Client: My target is a phage tail fiber from Enterobacteriaceae, possibly just one domain of it, and my binder is a 118-residue nanobody.

The target sequence is: MMHLKNIVAGNPKTPDQYQLTKKFGVVWLYDEDGKNWYEEQKNFAADTLKVAYDKSNIIVAINKDASKINPEGRSVVELPDITANRRADVSGRWMYYGEREQIIRRFIHRKNCASK

The starting nanobody is: QVQLQESGGGLVQAGGSLRLSCAASGTIIKDYAMGWYRQAPGKERELVAGIMSKGGKFYADSVKSRFTISRDNAKNTVYLQMNSLKPEDTAVYYCAAWNSSTSYDYYWGQGTQVTVSS

Folding the sequences together gives this model.
Amino acid sequence: MMHLKNIVAGNPKTPDQYQLTKKFGVVWLYDEDGKNWYEEQKNFAADTLKVAYDKSNIIVAINKDASKINPEGRSVVELPDITANRRADVSGRWMYYGEREQIIRRFIHRKNCASK
Amino acid sequence: QVQLQESGGGLVQAGGSLRLSCAASGTIIKDYAMGWYRQAPGKERELVAGIMSKGGKFYADSVKSRFTISRDNAKNTVYLQMNSLKPEDTAVYYCAAWNSSTSYDYYWGQGTQVTVSS
């Protein structure tokens, strides 16, 4: 199972990467362990869900094709393509719960506005 | 010596699909970064999608959800599948190749017209 955490933009690290930035405008993206997003794309299985979540663990993208996800400022995790995972969407109502490696529905506590 | 030939352009209704092909000759493209650029009248040529020699893909944000780049090294060809086309996708589309091992050789195709009517 692939899991790239806290992906951020960084500088190109090789001459080839420098040239790809200059020629194609590639923005290089690295997870917190320094893994290159573009190199890691091939390591995702074709038949899994790739789920991007933000720093509040809110799901912001779901796709079977990792190259279609915008990973910057986010984390991307690979999950089985099963009904329990397919029910999620990007409405803001779904979260990644890392302790159990699960997608969960967000419960929103409605604040009473009687005083402030 | 390296030649790139685009095909698959044409006129299509908004919401339609096209598949562009870029056939290469004079070299084997497996070691090349390949890309698609487009240029609308009066505008600068812009990157649409690219595929690195090692398989990493990247897209302009405006097309990422709708376009898919792929390569077939056995056919020495790179493809751009364009779905959910919009009038603003109207442009001449150019294939480009860059040999990452030499970093000096750039090649451009002659372009293929894509016209999306509303």

Where does it sit?

Consultant: The site spans the target's helical residues D16, Q19, L20, K23, F24, Y38, Q41, K42, S67 and K68, and its loop residues V26, W28, I69 and N70. Numbering runs sequentially along each chain, with no antibody scheme. Every structure and change in binding here is computed, not measured. Each candidate is built on the best design so far, the incumbent, and compared with it.

Client: I'm thinking about K54G with Y104N for the binder. Worth it?

Consultant: Probably, yes. A gain in binding is predicted. Position 54 in CDR2 has no steady target contact as lysine or glycine. In CDR3, Y104 has none either, while N104 just brushes target K23. That hardly explains the gain, and neither mutation can be credited alone. Both carry forward in the new incumbent.

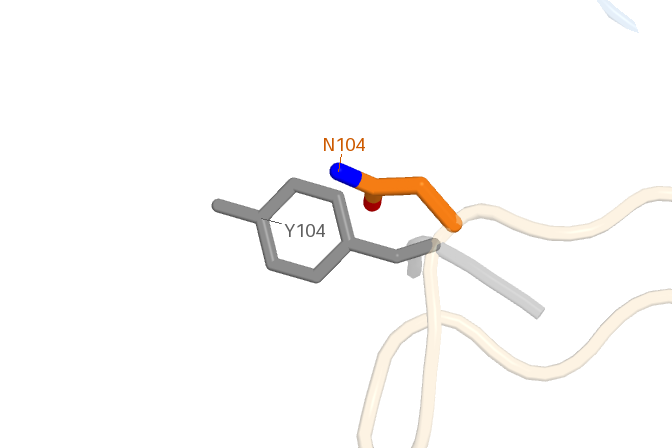
Y104N, with the old side chain gray and the new one orange; target residues are blue in close-ups, but none is near enough to draw here. Throughout, dashed lines are the polar contacts of just the one model drawn; the text goes by what most predictions agree on, which may be fewer bonds.

Client: Judge the M52F and K57T variant: does binding to the target drop?

Consultant: Yes, it drops sharply in the prediction. In CDR2, M52 lies against target L20, W28 and Y38, while K57 rests on target S67 and hydrogen-bonds through its backbone to target Q41. The candidate has no reliable pose. A rigid ring may fit poorly where flexible methionine sits, but either mutation could be responsible.

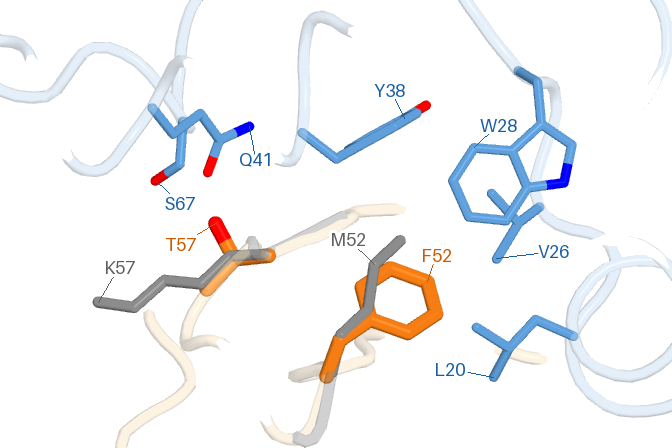
M52F and K57T laid onto the earlier pose, with target L20, V26, W28, Y38, Q41 and S67.

Client: How would you characterise the impact of S100Y on the bound state?

Consultant: It is predicted to be destabilised. S100 in CDR3 hydrogen-bonds to target D16, whereas tyrosine only leans against it. A small hydroxyl side chain probably suits that carboxylate better than an aromatic ring, so serine stays.

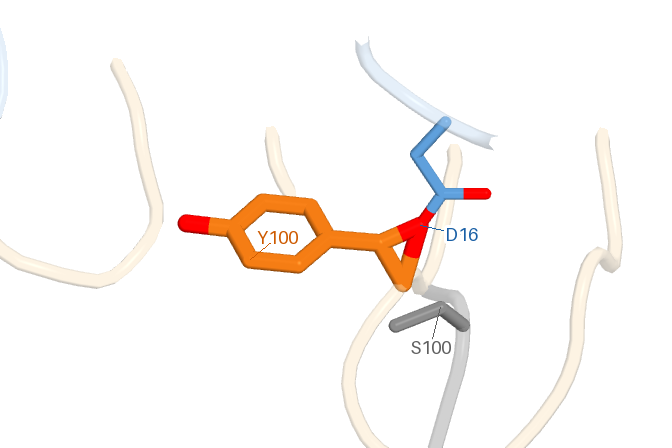
S100Y beside target D16, with the old binder laid onto the new pose.

Client: Any binding benefit from M52V?

Consultant: None. It's a serious predicted liability. Methionine's contacts with target L20, W28 and Y38 give way to an uncertain placement of the binder. Valine is hydrophobic too, but short and branched. With phenylalanine also faring badly, albeit in a pair, I infer that this patch needs reach and flexibility.

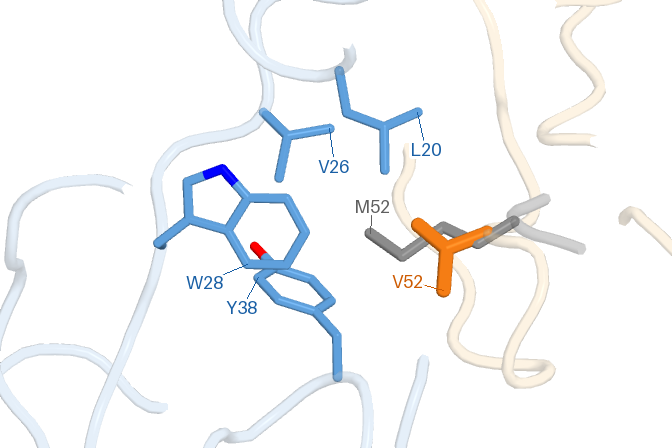
M52V with target L20, V26, W28 and Y38.

Client: Should I expect G55S to leave binding to the target intact, or change it?

Consultant: Expect a change, much for the worse. G55 in CDR2 only grazes target Q41, yet serine leaves no dependable pose. So light a contact explains little. The loop may need a backbone shape that glycine adopts more easily.

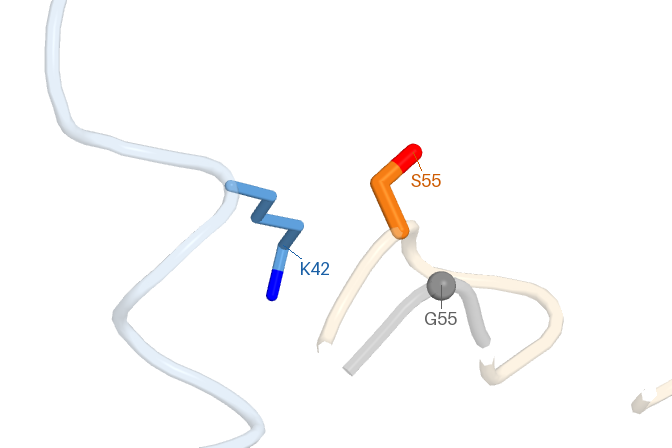
G55S with target K42.

Client: Can you tell me whether G35R with F58V improves or worsens binding to the target?

Consultant: Worsens it greatly, by prediction. G35 in CDR1 sits at the edge of target F24, and F58 in CDR2 covers target F24 and V26. No convincing complex emerges with the pair. Arginine may crowd a bulky charge against the target's ring while valine removes hydrophobic cover, though their effects can't be separated.

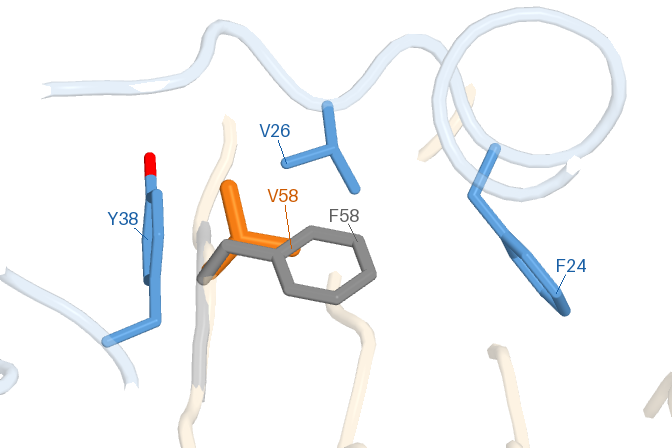
F58V laid onto the earlier pose, with target F24, V26 and Y38.

Client: I'm considering Y59H with S100T. Worth it?

Consultant: Probably not; binding is predicted to fall steeply. Y59 in CDR2 lies along target S67 and K68, and S100 hydrogen-bonds to target D16. With both changed, the pose becomes unreliable. Histidine offers a smaller ring and threonine adds a branch beside the hydroxyl, and either might disturb the fit.

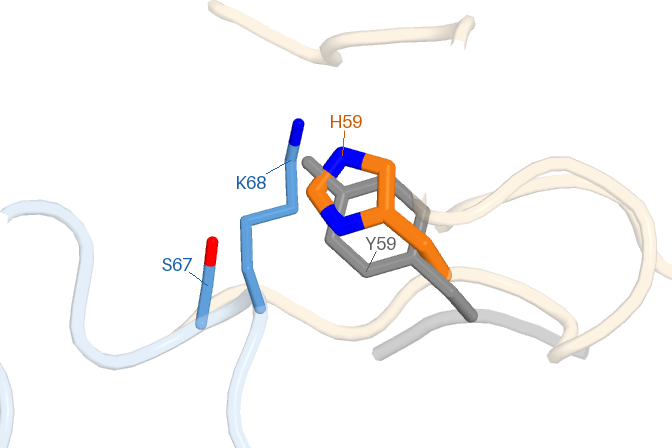
Y59H with target S67 and K68.

Client: Judge Y59T alone: does binding drop?

Consultant: Yes, a large drop is predicted. Tyrosine's packing on target S67 and K68 is replaced by no clear binding arrangement. Threonine retains a hydroxyl, so that group alone is not enough. The broad ring, which can lie against a lysine's hydrocarbon chain, is probably what's missing.

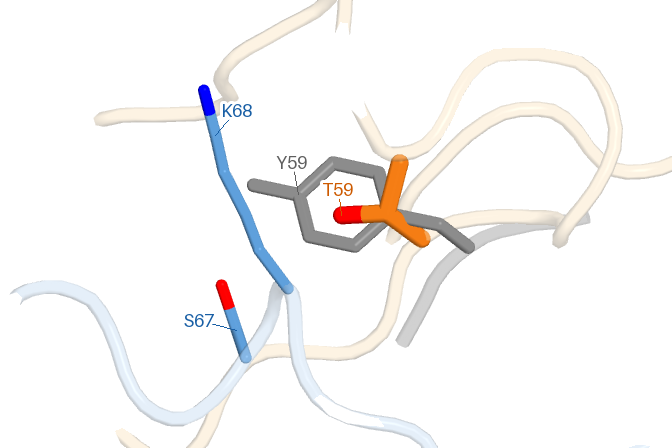
Y59T with target S67 and K68.

Client: What does Y59L do to the bound state?

Consultant: It is strongly destabilised in the model. Leucine still touches target S67 but loses target K68, and the backbone hydrogen bond from binder framework residue F67 to that lysine disappears too. This suggests tyrosine helps position the target's K68 for other partners, which a smaller hydrophobic side chain cannot do.

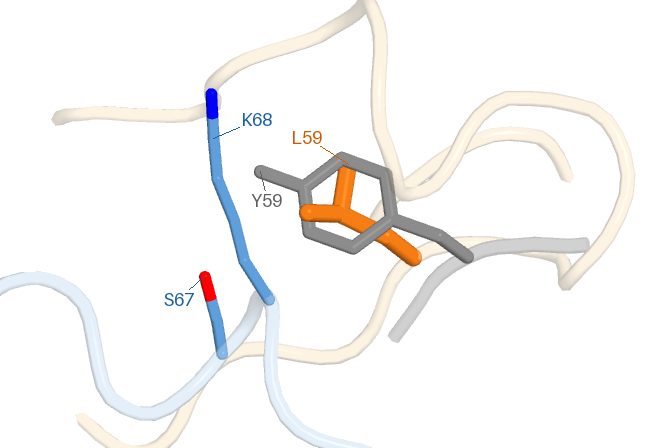
Y59L with target S67 and K68.

Client: Any binding benefit from G56H?

Consultant: None; the prediction makes it a major liability. G56 in CDR2 skims target Y38 and Q41, and with histidine the binder finds no settled position. There may be no room for a ring there, or the loop may rely on glycine's backbone freedom.

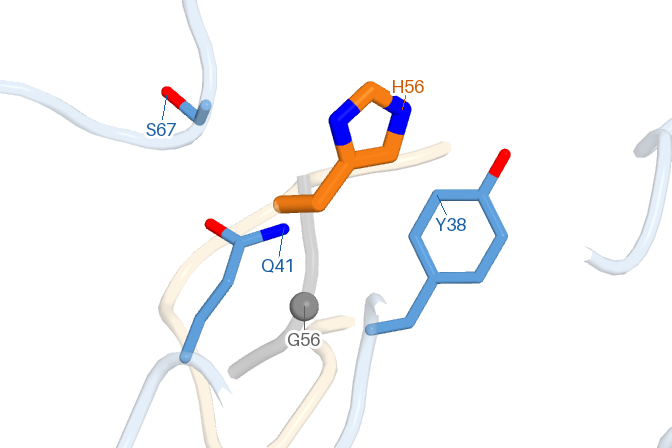
G56H with target Y38, Q41 and S67.

Client: Should I expect F58Y with Y106K to leave binding intact, or change it?

Consultant: Change it, with a heavy predicted loss. F58 contacts target F24 and V26, while Y106 in CDR3 rests on target K23 and F24. This candidate yields no trustworthy pose. The added hydroxyl may be awkward in a hydrophobic patch, and the new lysine could repel the target's K23, but neither mutation is isolated.

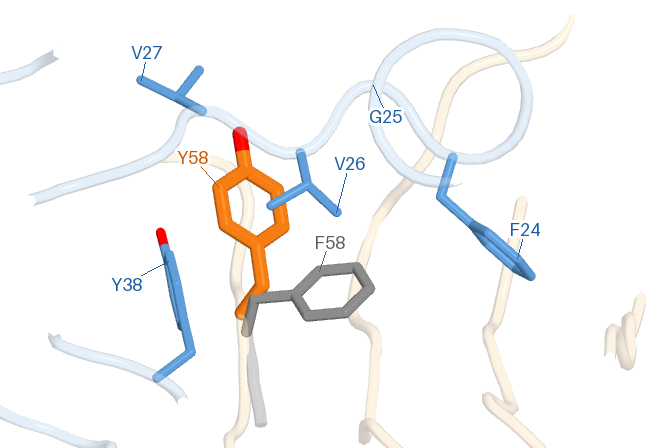
F58Y with target F24, G25, V26, V27 and Y38.

Client: Can you tell me whether W98Y improves or worsens binding?

Consultant: Improves it, according to the prediction. W98 in CDR3 presses against target Q19, L20, K23 and F24. Tyrosine keeps all but L20, and binder S100 now packs against target D16 as well as hydrogen-bonding to it. The smaller ring may let the loop settle closer to the helix. W98Y joins the incumbent.

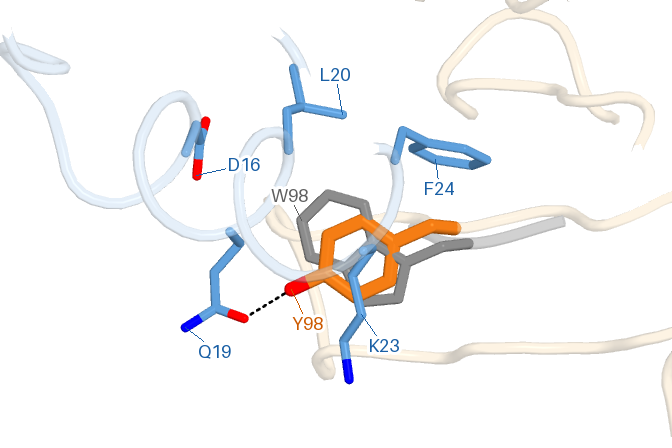
W98Y with target D16, Q19, L20, K23 and F24.

Client: I'm thinking about G35P. Worth it?

Consultant: Probably not; binding is predicted to fall a long way. Proline makes fuller contact with target F24 than glycine does, but binder A33, L47 and F58 all lose their contact with that ring. The likely reading is that filling this space displaces F24 from the residues that cradle it.

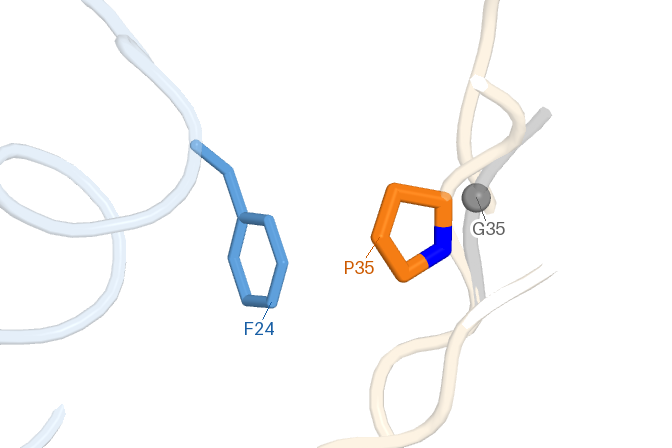
G35P with target F24.

Client: Judge G35N: does binding drop?

Consultant: Yes, the modelled drop is severe. Glycine barely meets target F24, and asparagine leaves the pose unresolved. Arginine in a pair, proline and asparagine differ chemically but all add bulk, so I infer that position 35 serves by leaving room for the target's ring.

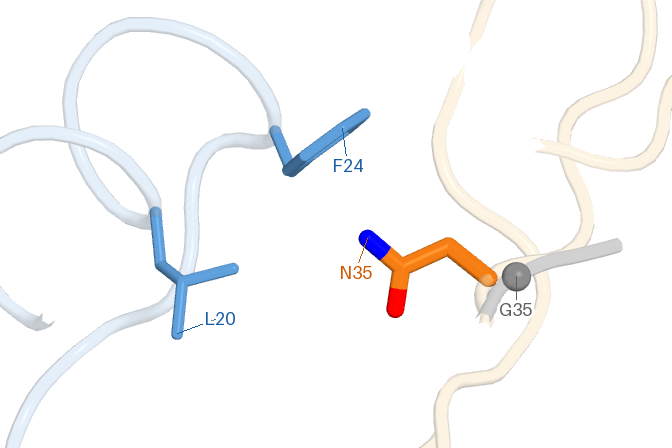
G35N with target L20 and F24.

Client: How would you characterise the impact of K57H with S100R on the bound state?

Consultant: It is predicted to be greatly destabilised. K57 has its backbone bond to target Q41 and its packing on target S67, while S100 bonds to and packs against target D16. The candidate has no credible placement. Arginine could in principle pair with aspartate, but may be too long here. The histidine could equally be responsible.

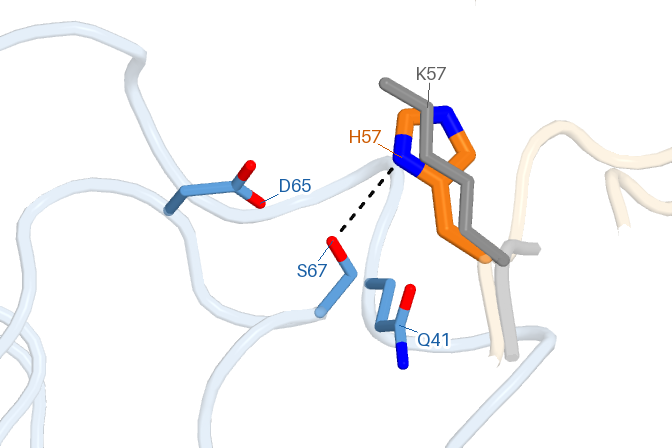
K57H with target Q41, D65 and S67.

Client: Any binding benefit from S101G?

Consultant: No benefit and no harm to speak of in the prediction. Serine and glycine at this CDR3 position both just brush target D16, so the hydroxyl appears to contribute little. The incumbent keeps S101.

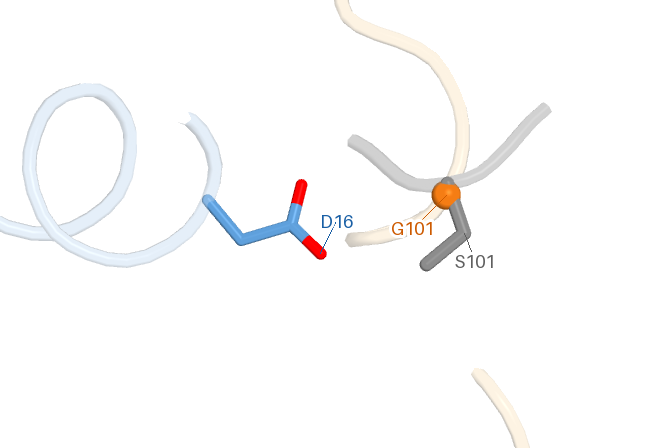
S101G with target D16.

Client: Should I expect F58L with Y59N to leave binding intact, or change it?

Consultant: Expect it to become far weaker. F58 covers target F24 and V26, and Y59 covers target S67 and K68. Without both rings, no firm pose is found. That fits the other losses at position 59, though leucine's own share is unknown.

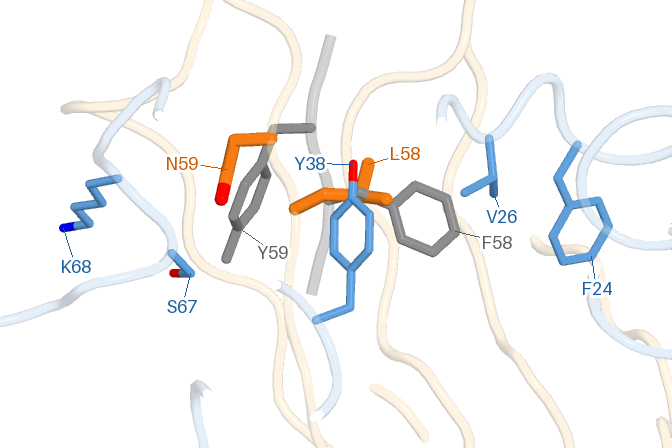
F58L and Y59N with target F24, V26, Y38, S67 and K68.

Client: Does G54D improve or worsen binding?

Consultant: Worsens it substantially, as modelled. G54 lightly touches target K42, so aspartate might seem a natural partner, yet the binder's placement becomes uncertain. Nearby target E39 may repel it, or the loop may prefer glycine, which would also fit the earlier gain involving K54G. The contacts don't settle this.

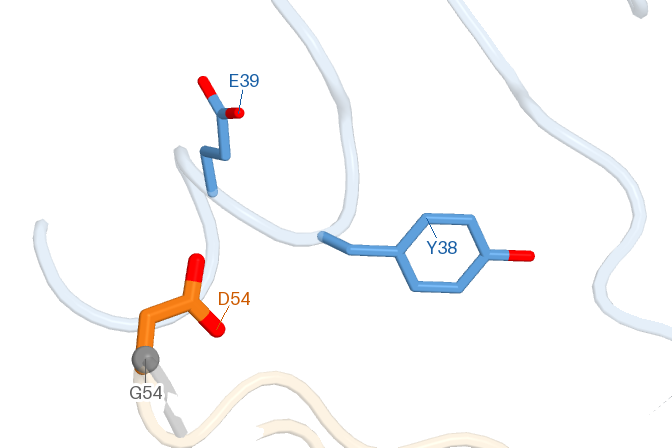
G54D laid onto the earlier pose, with target Y38 and E39.

Client: I'm thinking about A33T. Worth it?

Consultant: Probably, yes. Binding is predicted to rise. A33 in CDR1 touches target F24, and threonine keeps that contact while also reaching target L20. Its modest extra bulk plausibly fills a gap beside the helix without dislodging the ring. This candidate becomes the incumbent.

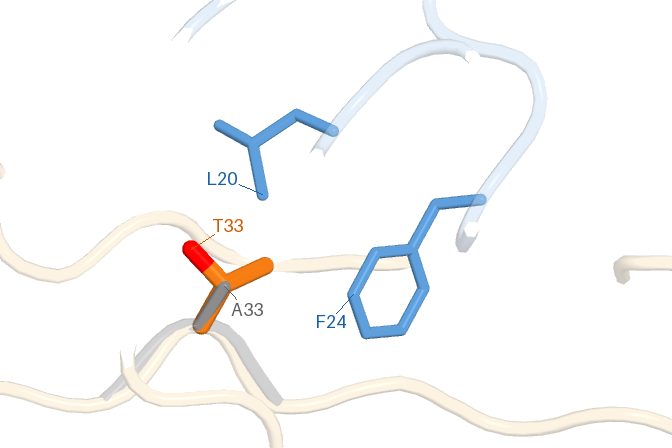
A33T with target L20 and F24.

Client: Which design is best overall?

Consultant: The one carrying A33T, K54G, W98Y and Y104N. It is predicted to bind far better than the start, with a confidently modelled interface.

Its sequence is: QVQLQESGGGLVQAGGSLRLSCAASGTIIKDYTMGWYRQAPGKERELVAGIMSGGGKFYADSVKSRFTISRDNAKNTVYLQMNSLKPEDTAVYYCAAYNSSTSNDYYWGQGTQVTVSS

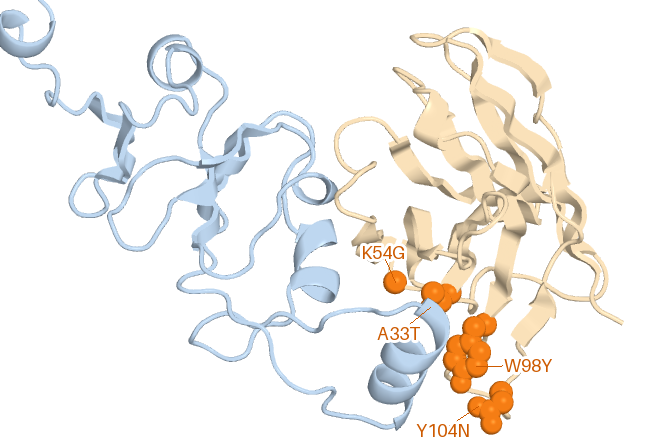
The whole final complex, with the target pale blue, the binder pale orange and the side chains that differ from the start as orange spheres.

Client: So what does this target want from a binder?

Consultant: The predictions favor a close hydrophobic cradle for target F24, formed by binder T33, Y37, L47, F58 and Y98, with G35 leaving space. Binder Y37 also hydrogen-bonds to the backbone of target K23, and Y106 packs on that lysine. They favor long, flexible methionine at binder position 52 against target L20, V26, W28 and Y38, tyrosine over tryptophan at 98, and serine at 100 near target D16.

At the other end, they favor the ring of binder Y59 against target S67 and K68, with framework K64, F67 and T68 hydrogen-bonding to that lysine. Binder K57 adds a backbone bond to target Q41. The case for keeping K57, F58 and Y106 rests on their contacts and on paired mutations only.

The predictions weigh against adding side chains at binder glycines 35, 54, 55 and 56, shrinking Y59, shortening M52 or putting a bulky ring at 100.